The binder covered a mostly helical surface of a TrmB family transcriptional regulator from Lactobacillaceae, where leucines and a phenylalanine formed a hydrophobic patch edged by polar and acidic side chains. It was a 69-residue minibinder that laid two helices across this patch. Every structure and binding effect described here was computed, not measured.

Target sequence: MLNQDIYSFIAESSEGVSVKEINAKFKEHSQGTISGLLNGMVNEQRIERPKRGFYKVTDQASLSKKGSPLEALLINARKLKTTLNYRNDKLSVEQLEDLVTGRRLLDDFIASLENEIKG

Starting binder: MNKKLDKNIHKFAKNIFIVVQHKLPSKKILKQIQKILKYMVKLSSEPGIKKSIKEAIKILKKIEKKKYS

Folding the sequences together gives this model.
């Protein structure tokens, strides 16, 4: 898929790539075709144009550089759960109940995300 | 309250919007996110983070109602 190939090429550089480099890499396709795909990906917020003639993967997409956005969310959910395992005998009963409930909800959520990623 | 907790709550909320903008998750997952965020509001010590999470819950609720109701 040409749009996936262009996206992957842009994603290889954290600083982004110039439109000149993109056209050179995919020169078997017209500049109009490439420009249309780039504009589509900008509208979908998968890439951004930080300056004229340059494209980079958005900060949102760069958070999941090795995986899907769901995988990035799973990693952050696990980190959040680790933080909620904090033990402090200075917490009120209400705070402890909220902490326990939050951890249980995160466990259910993590399991649900794992199923969606596999499914 | 734990400042490390507040940072992780903030990152969790930001990643939720990235996921929703990229591909809307299932109704089940969207409801689970809303429940988790309600407890994160209670646990956060930063007023600015609490306000941002409350706004995030409202936005997610509107998205769920529009797309899944």
């Amino acid at each position: 898929m040409l749009n996936q190939d262009i996206y992957s090429f842009i994603a290889e550089s954290s600083e982004g790539v110039s439109v000149k480099e993109i056209n050179a890499k995919f020169k078997e396709h017209s500049q109009g075709t490439i420009s249309g795909l780039l504009n589509g990906m900008v509208n979908e917020q998968r890439i951004e144009r930080p300056k004229r003639g340059f494209y980079k993967v958005t900060d949102q997409a760069s958070l999941s550089k090795k995986g899907s956005p769901l995988e990035a969310l799973l990693i952050n959910a696990r980190k959040l759960k680790t933080t909620l395992n904090y033990r402090n005998d200075k917490l009120s009963v209400e705070q402890l109940e909220d902490l326990v409930t939050g951890r249980r909800l995160l466990d259910d959520f993590i399991a649900s995300l794992e199923n969606e990623i596999k499914g | 309250m734990n400042k490390k907790l507040d940072k992780n709550i903030h990152k969790f909320a930001k990643n939720i919007f990235i996921v929703v903008q990229h591909k809307l998750p299932s109704k089940k997952i969207l409801k689970q996110i809303q429940k988790i965020l309600k407890y994160m509001v209670k646990l956060s010590s930063e007023p600015g983070i609490k306000k941002s999470i409350k706004e995030a819950i409202k936005i997610l609720k509107k998205i769920e109602k529009k797309k899944y109701s």

The first step was K4R, at a lysine in the binder's first helix that grazed target T83. The prediction placed it about level with the parent sequence, meaning the best design so far, and it was not kept. Arginine settled against T83, apparently to little effect.

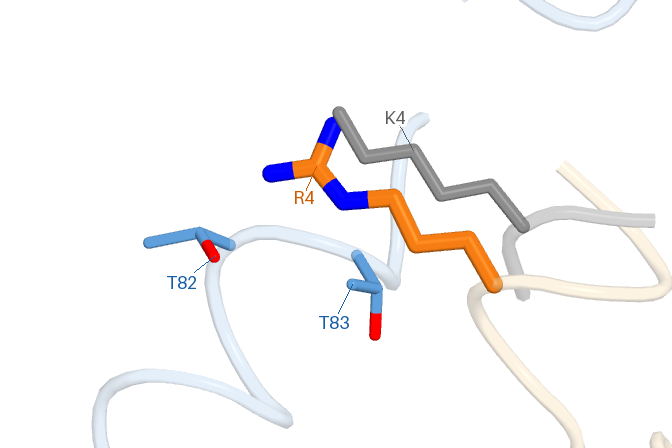
K4R beside target T82 and T83, with the old side chain gray, the new one orange and target residues blue. Each close-up shows one of several predicted models, with close polar atoms joined by dashes; the text follows the consensus of the predictions, so the two can differ.

Next came N8S, S26T and I29V. N8 had touched target L80 and hydrogen-bonded to T83, loop residue S26 had bonded to E116, and I29 in the second helix had lain against F109, S112, L113 and E116. Predicted binding deteriorated. T26 kept its bond, but S8 merely touched T83 and V29 reached only F109, so either shortening could have been responsible.

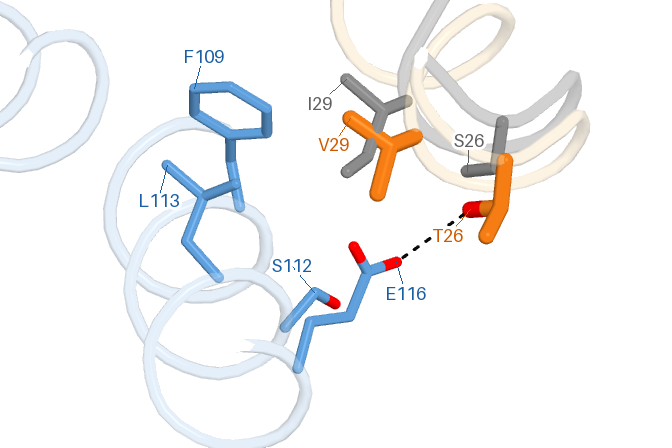
I29V and S26T with target F109, S112, L113 and E116.

I36M changed a second-helix residue seated on target L105, L106 and F109. In this variant, modelled recognition was poorer. Methionine met the same residues, but the binder shifted and its K42 lost a salt bridge to target D98. The longer chain probably fitted that seat less neatly.

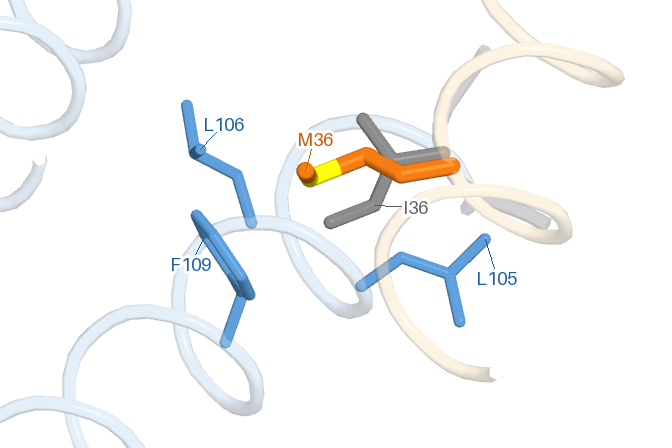
I36M with target L105, L106 and F109.

N8V replaced the asparagine that met target L80 and T83. The calculation put it below the parent sequence. Valine lay against K79 and L80 in a shifted pose, and the loss of the T83 hydrogen bond, shared with the earlier serine, may have been the cost.

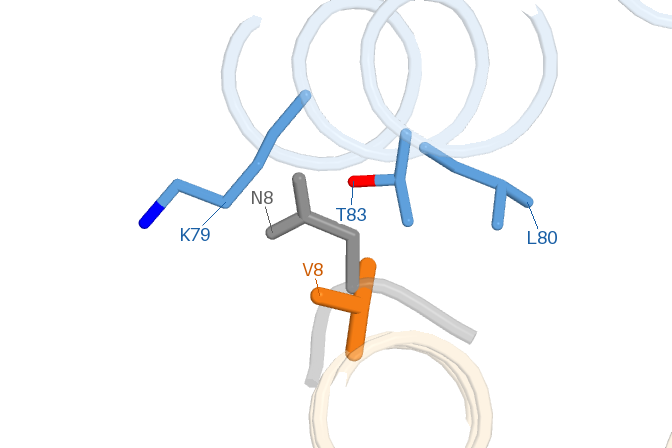
N8V with target K79, L80 and T83.

I36F returned to the isoleucine on target L105, L106 and F109. Predicted binding deteriorated sharply. No reliable pose emerged, so it was only an inference that the ring was too bulky for the site.

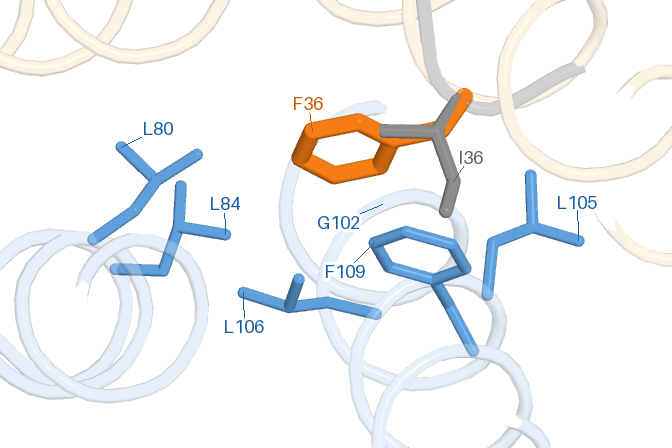
I36F amid target L80, L84, G102, L105, L106 and F109.

F12Q, I29L and I33M altered binder residues that all touched target F109, with F12 also covering L73, A77 and L80. Modelled recognition was poorer. The pose moved, and Q12 bonded to the backbone of L73 and A77 while giving up L80 and F109. L29 and M33 still reached F109. Losing the aromatic ring was a plausible cause, though this step did not isolate it.

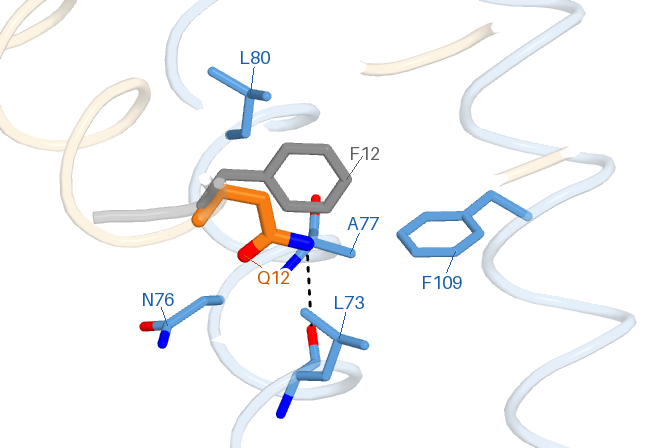
F12Q with target L73, N76, A77, L80 and F109.

Q32I replaced a second-helix glutamine that rested on target F109 and hydrogen-bonded to S112. The prediction ranked it far below the parent sequence. The binder could not be placed with confidence, perhaps because isoleucine had no way to make the S112 bond.

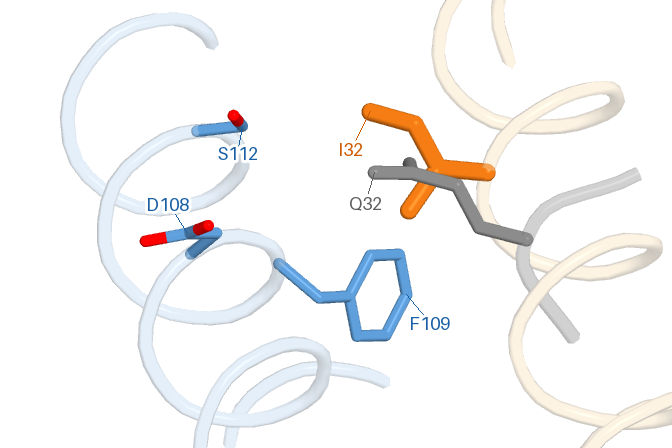
Q32I with target D108, F109 and S112.

I33S changed the neighbouring isoleucine, which also leaned on target F109. Predicted binding improved, and the variant became the parent sequence. Serine hardly reached F109, so that hydrophobic contact seemed dispensable, but the contacts did not explain the gain.

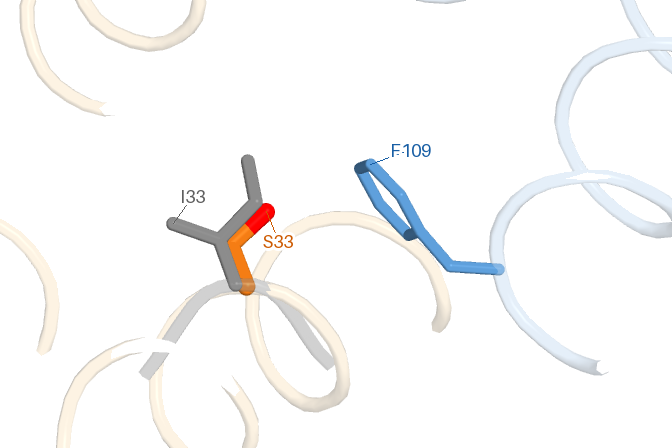
I33S beside target F109.

H10K, K11N and I16V followed in the first helix, where H10 had no steady partner, K11 brushed target N76 and I16 sat on L73. Modelled recognition was better, and all three mutations were carried forward. Their own contacts stayed much the same, while binder S26 gained a backbone hydrogen bond to target E116. A subtle resettling may have helped, but no single mutation could be credited.

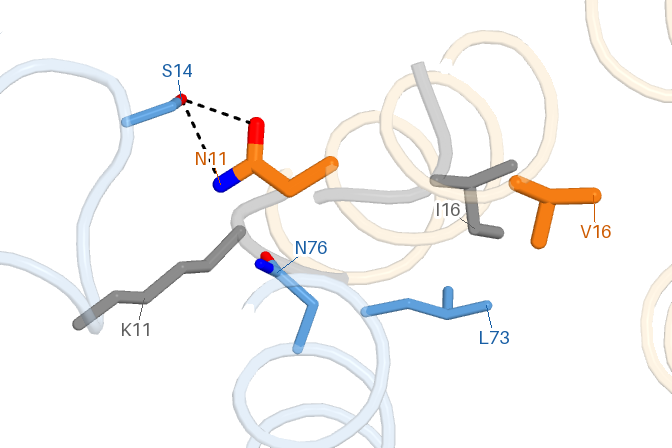
K11N and I16V with target S14, L73 and N76.

I36N put an amide in place of the isoleucine on target L105, L106 and F109. The calculation placed it below the parent sequence. Asparagine kept those neighbours and bonded to the backbone of L105 and L106, which probably did not repay the burial of a polar group among hydrophobic ones.

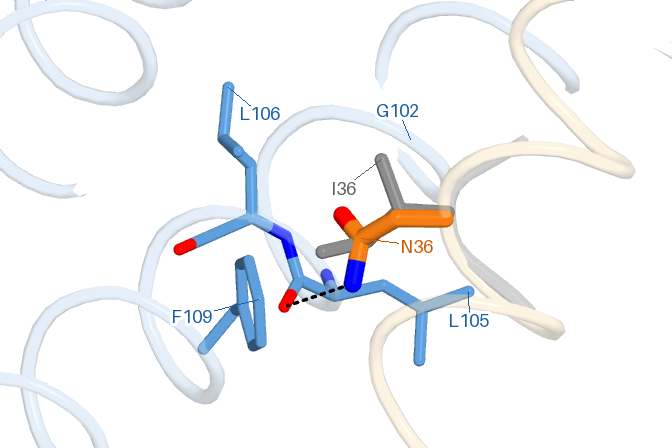
I36N with target G102, L105, L106 and F109, the old binder laid onto the new pose.

M1F, V19P and L24F came together. M1 had only fleeting contacts around target T83 and N88, V19 lay on P69, L70 and L73, and loop residue L24 on P69 and L70. Predicted binding fell steeply. F1 reached target L91 and the other two kept their partners, though binder N8 lost its bond to T83. The contacts hardly explained so large a drop; proline may have strained the first helix.

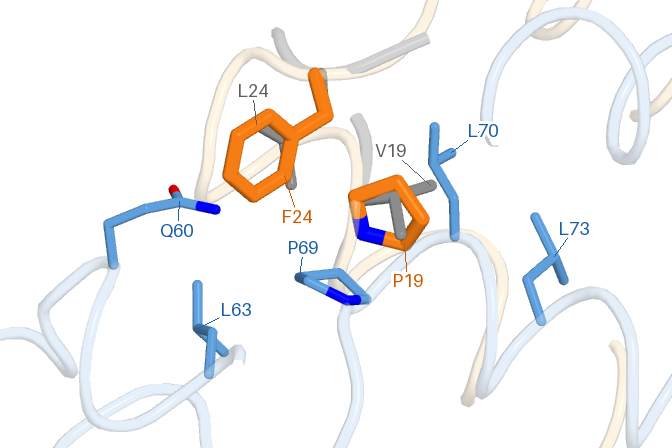
V19P and L24F near target P69, L70 and L73, the old binder laid onto the new pose.

The next step combined V16I, over target L73, with I36V, over L105, L106 and F109, and Y39F, over D98, T101 and L105. Modelled recognition was poorer. Those contacts survived and F39 added G102, but binder I29 lost target E116 and binder M40 lost target L84. The second helix may have sat less snugly.

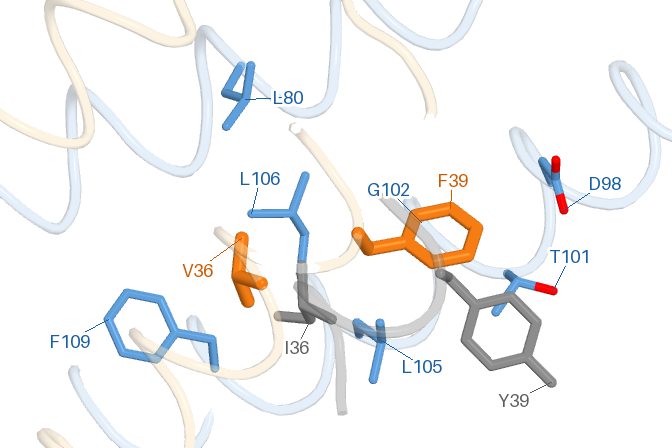
Y39F and I36V with target D98, T101, G102, L105, L106 and F109.

F12A, S26D and I36M changed the ring on target L73, A77, L80 and F109, the serine bonded to E116, and the isoleucine on L105, L106 and F109. The prediction put this variant far below the parent sequence, with no trustworthy pose. A cavity at position 12, repulsion between D26 and target E116, and the already unfavorable methionine could each have contributed.

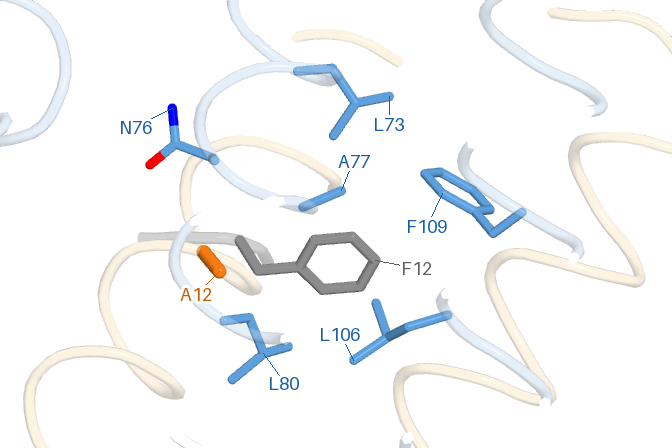
F12A with target L73, A77, L80 and F109, the variant laid onto the earlier design's pose.

F12A was then combined with V16G and I36V, at positions that together covered the patch from target L73 to F109. Predicted binding deteriorated greatly, and the pose was uncertain. All three mutations removed hydrophobic bulk, which likely hollowed out the interface, and glycine may also have loosened the helix.

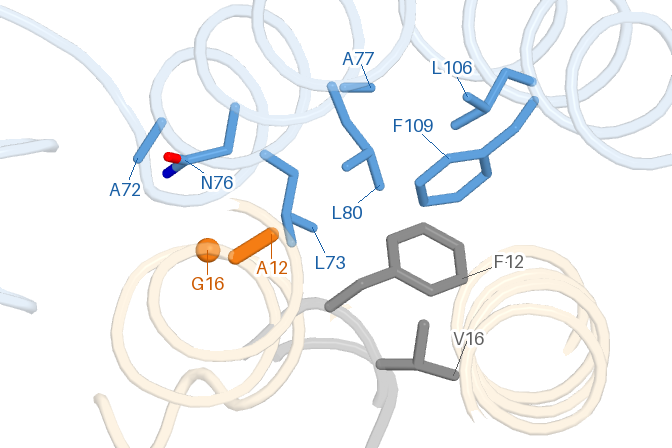
F12A and V16G near target L73, N76, A77, L80 and F109.

L43V changed a second-helix leucine that touched target D98 and L99. Modelled recognition was poorer. Valine made no steady contact, presumably being too short, and new contacts from binder Y39 did not make up the difference.

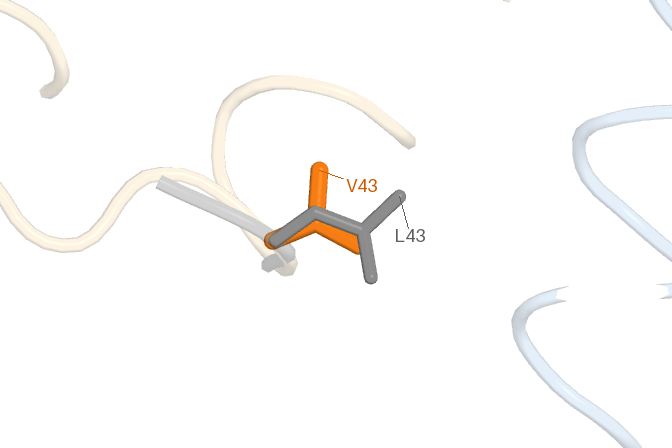
L43V, the old binder laid onto the new pose, with no target residue close enough to draw.

L5V, N11Y and S26L involved a leucine on target T83, an asparagine skimming N76 and the serine bonded to E116. The calculation ranked the variant below the parent sequence. V5 and Y11 behaved much like their predecessors, whereas L26 touched E116 without hydrogen bonds and binder I29 slipped off S112 and E116. That made the loop mutation a suspect, without proving it.

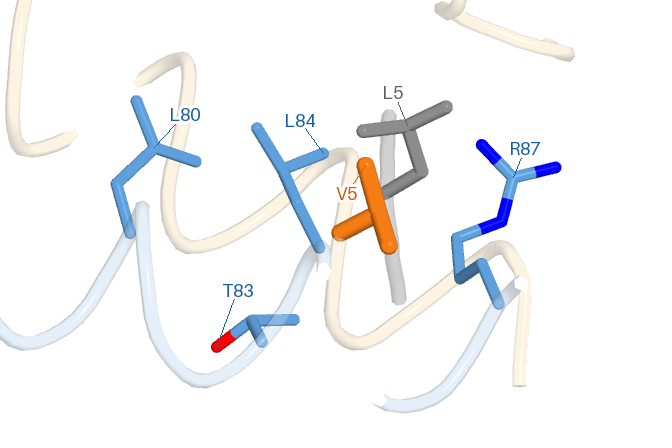
L5V with target L80, T83, L84 and R87.

I18Y replaced a first-helix isoleucine that by then only grazed target P69. Predicted binding improved, and the mutation was kept. Tyrosine lay against target Q45 and Q60 and hydrogen-bonded to Q45, which binder H22 now touched too, while binder V19 left L73. The long, polar-tipped ring seemed to extend the interface onto glutamines that isoleucine had not engaged.

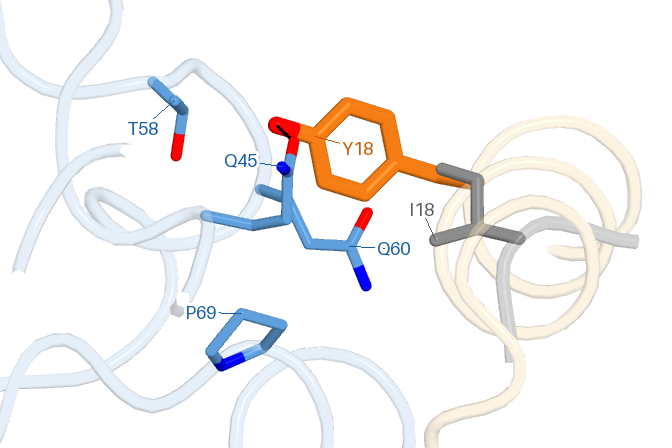
I18Y with target Q45, T58, Q60 and P69.

The best design overall carried H10K, K11N, I16V, I18Y and I33S. It was predicted to bind far better than the starting binder, with a confidently modelled interface.

Final binder: MNKKLDKNIKNFAKNVFYVVQHKLPSKKILKQSQKILKYMVKLSSEPGIKKSIKEAIKILKKIEKKKYS

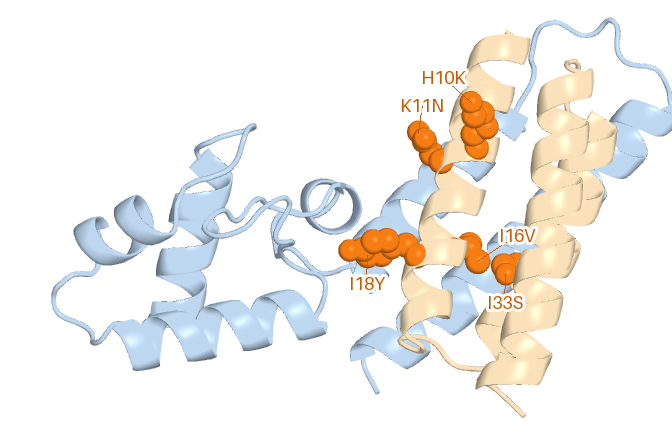
The whole final complex, with the target pale blue, the binder pale orange and side chains that differ from the start as orange spheres.

The predictions favored a closely fitted hydrophobic centre, with binder F12 over target L73, A77, L80 and F109, and binder I36 on L105, L106 and F109. At position 36, isoleucine beat longer, aromatic and polar replacements. Leucine at 43 had the reach for target D98 and L99, while binder V16, V19, L24, I29, Y39 and M40 filled out the contact surface.

Around that centre they favored hydrogen-bonding side chains: Y18 toward target Q45, S26 toward E116 and Q32 toward S112. Asparagine was preferred to valine at 8, although its bond to T83 was absent from the final model, and serine to isoleucine at 33. The clearest things to avoid were an aromatic ring at 36, a branched hydrophobic residue at 8 or 32, and a shorter chain at 43. Removing the F12 ring, replacing S26 and putting proline or glycine in the first helix also looked unfavorable, but those were only tried alongside other mutations.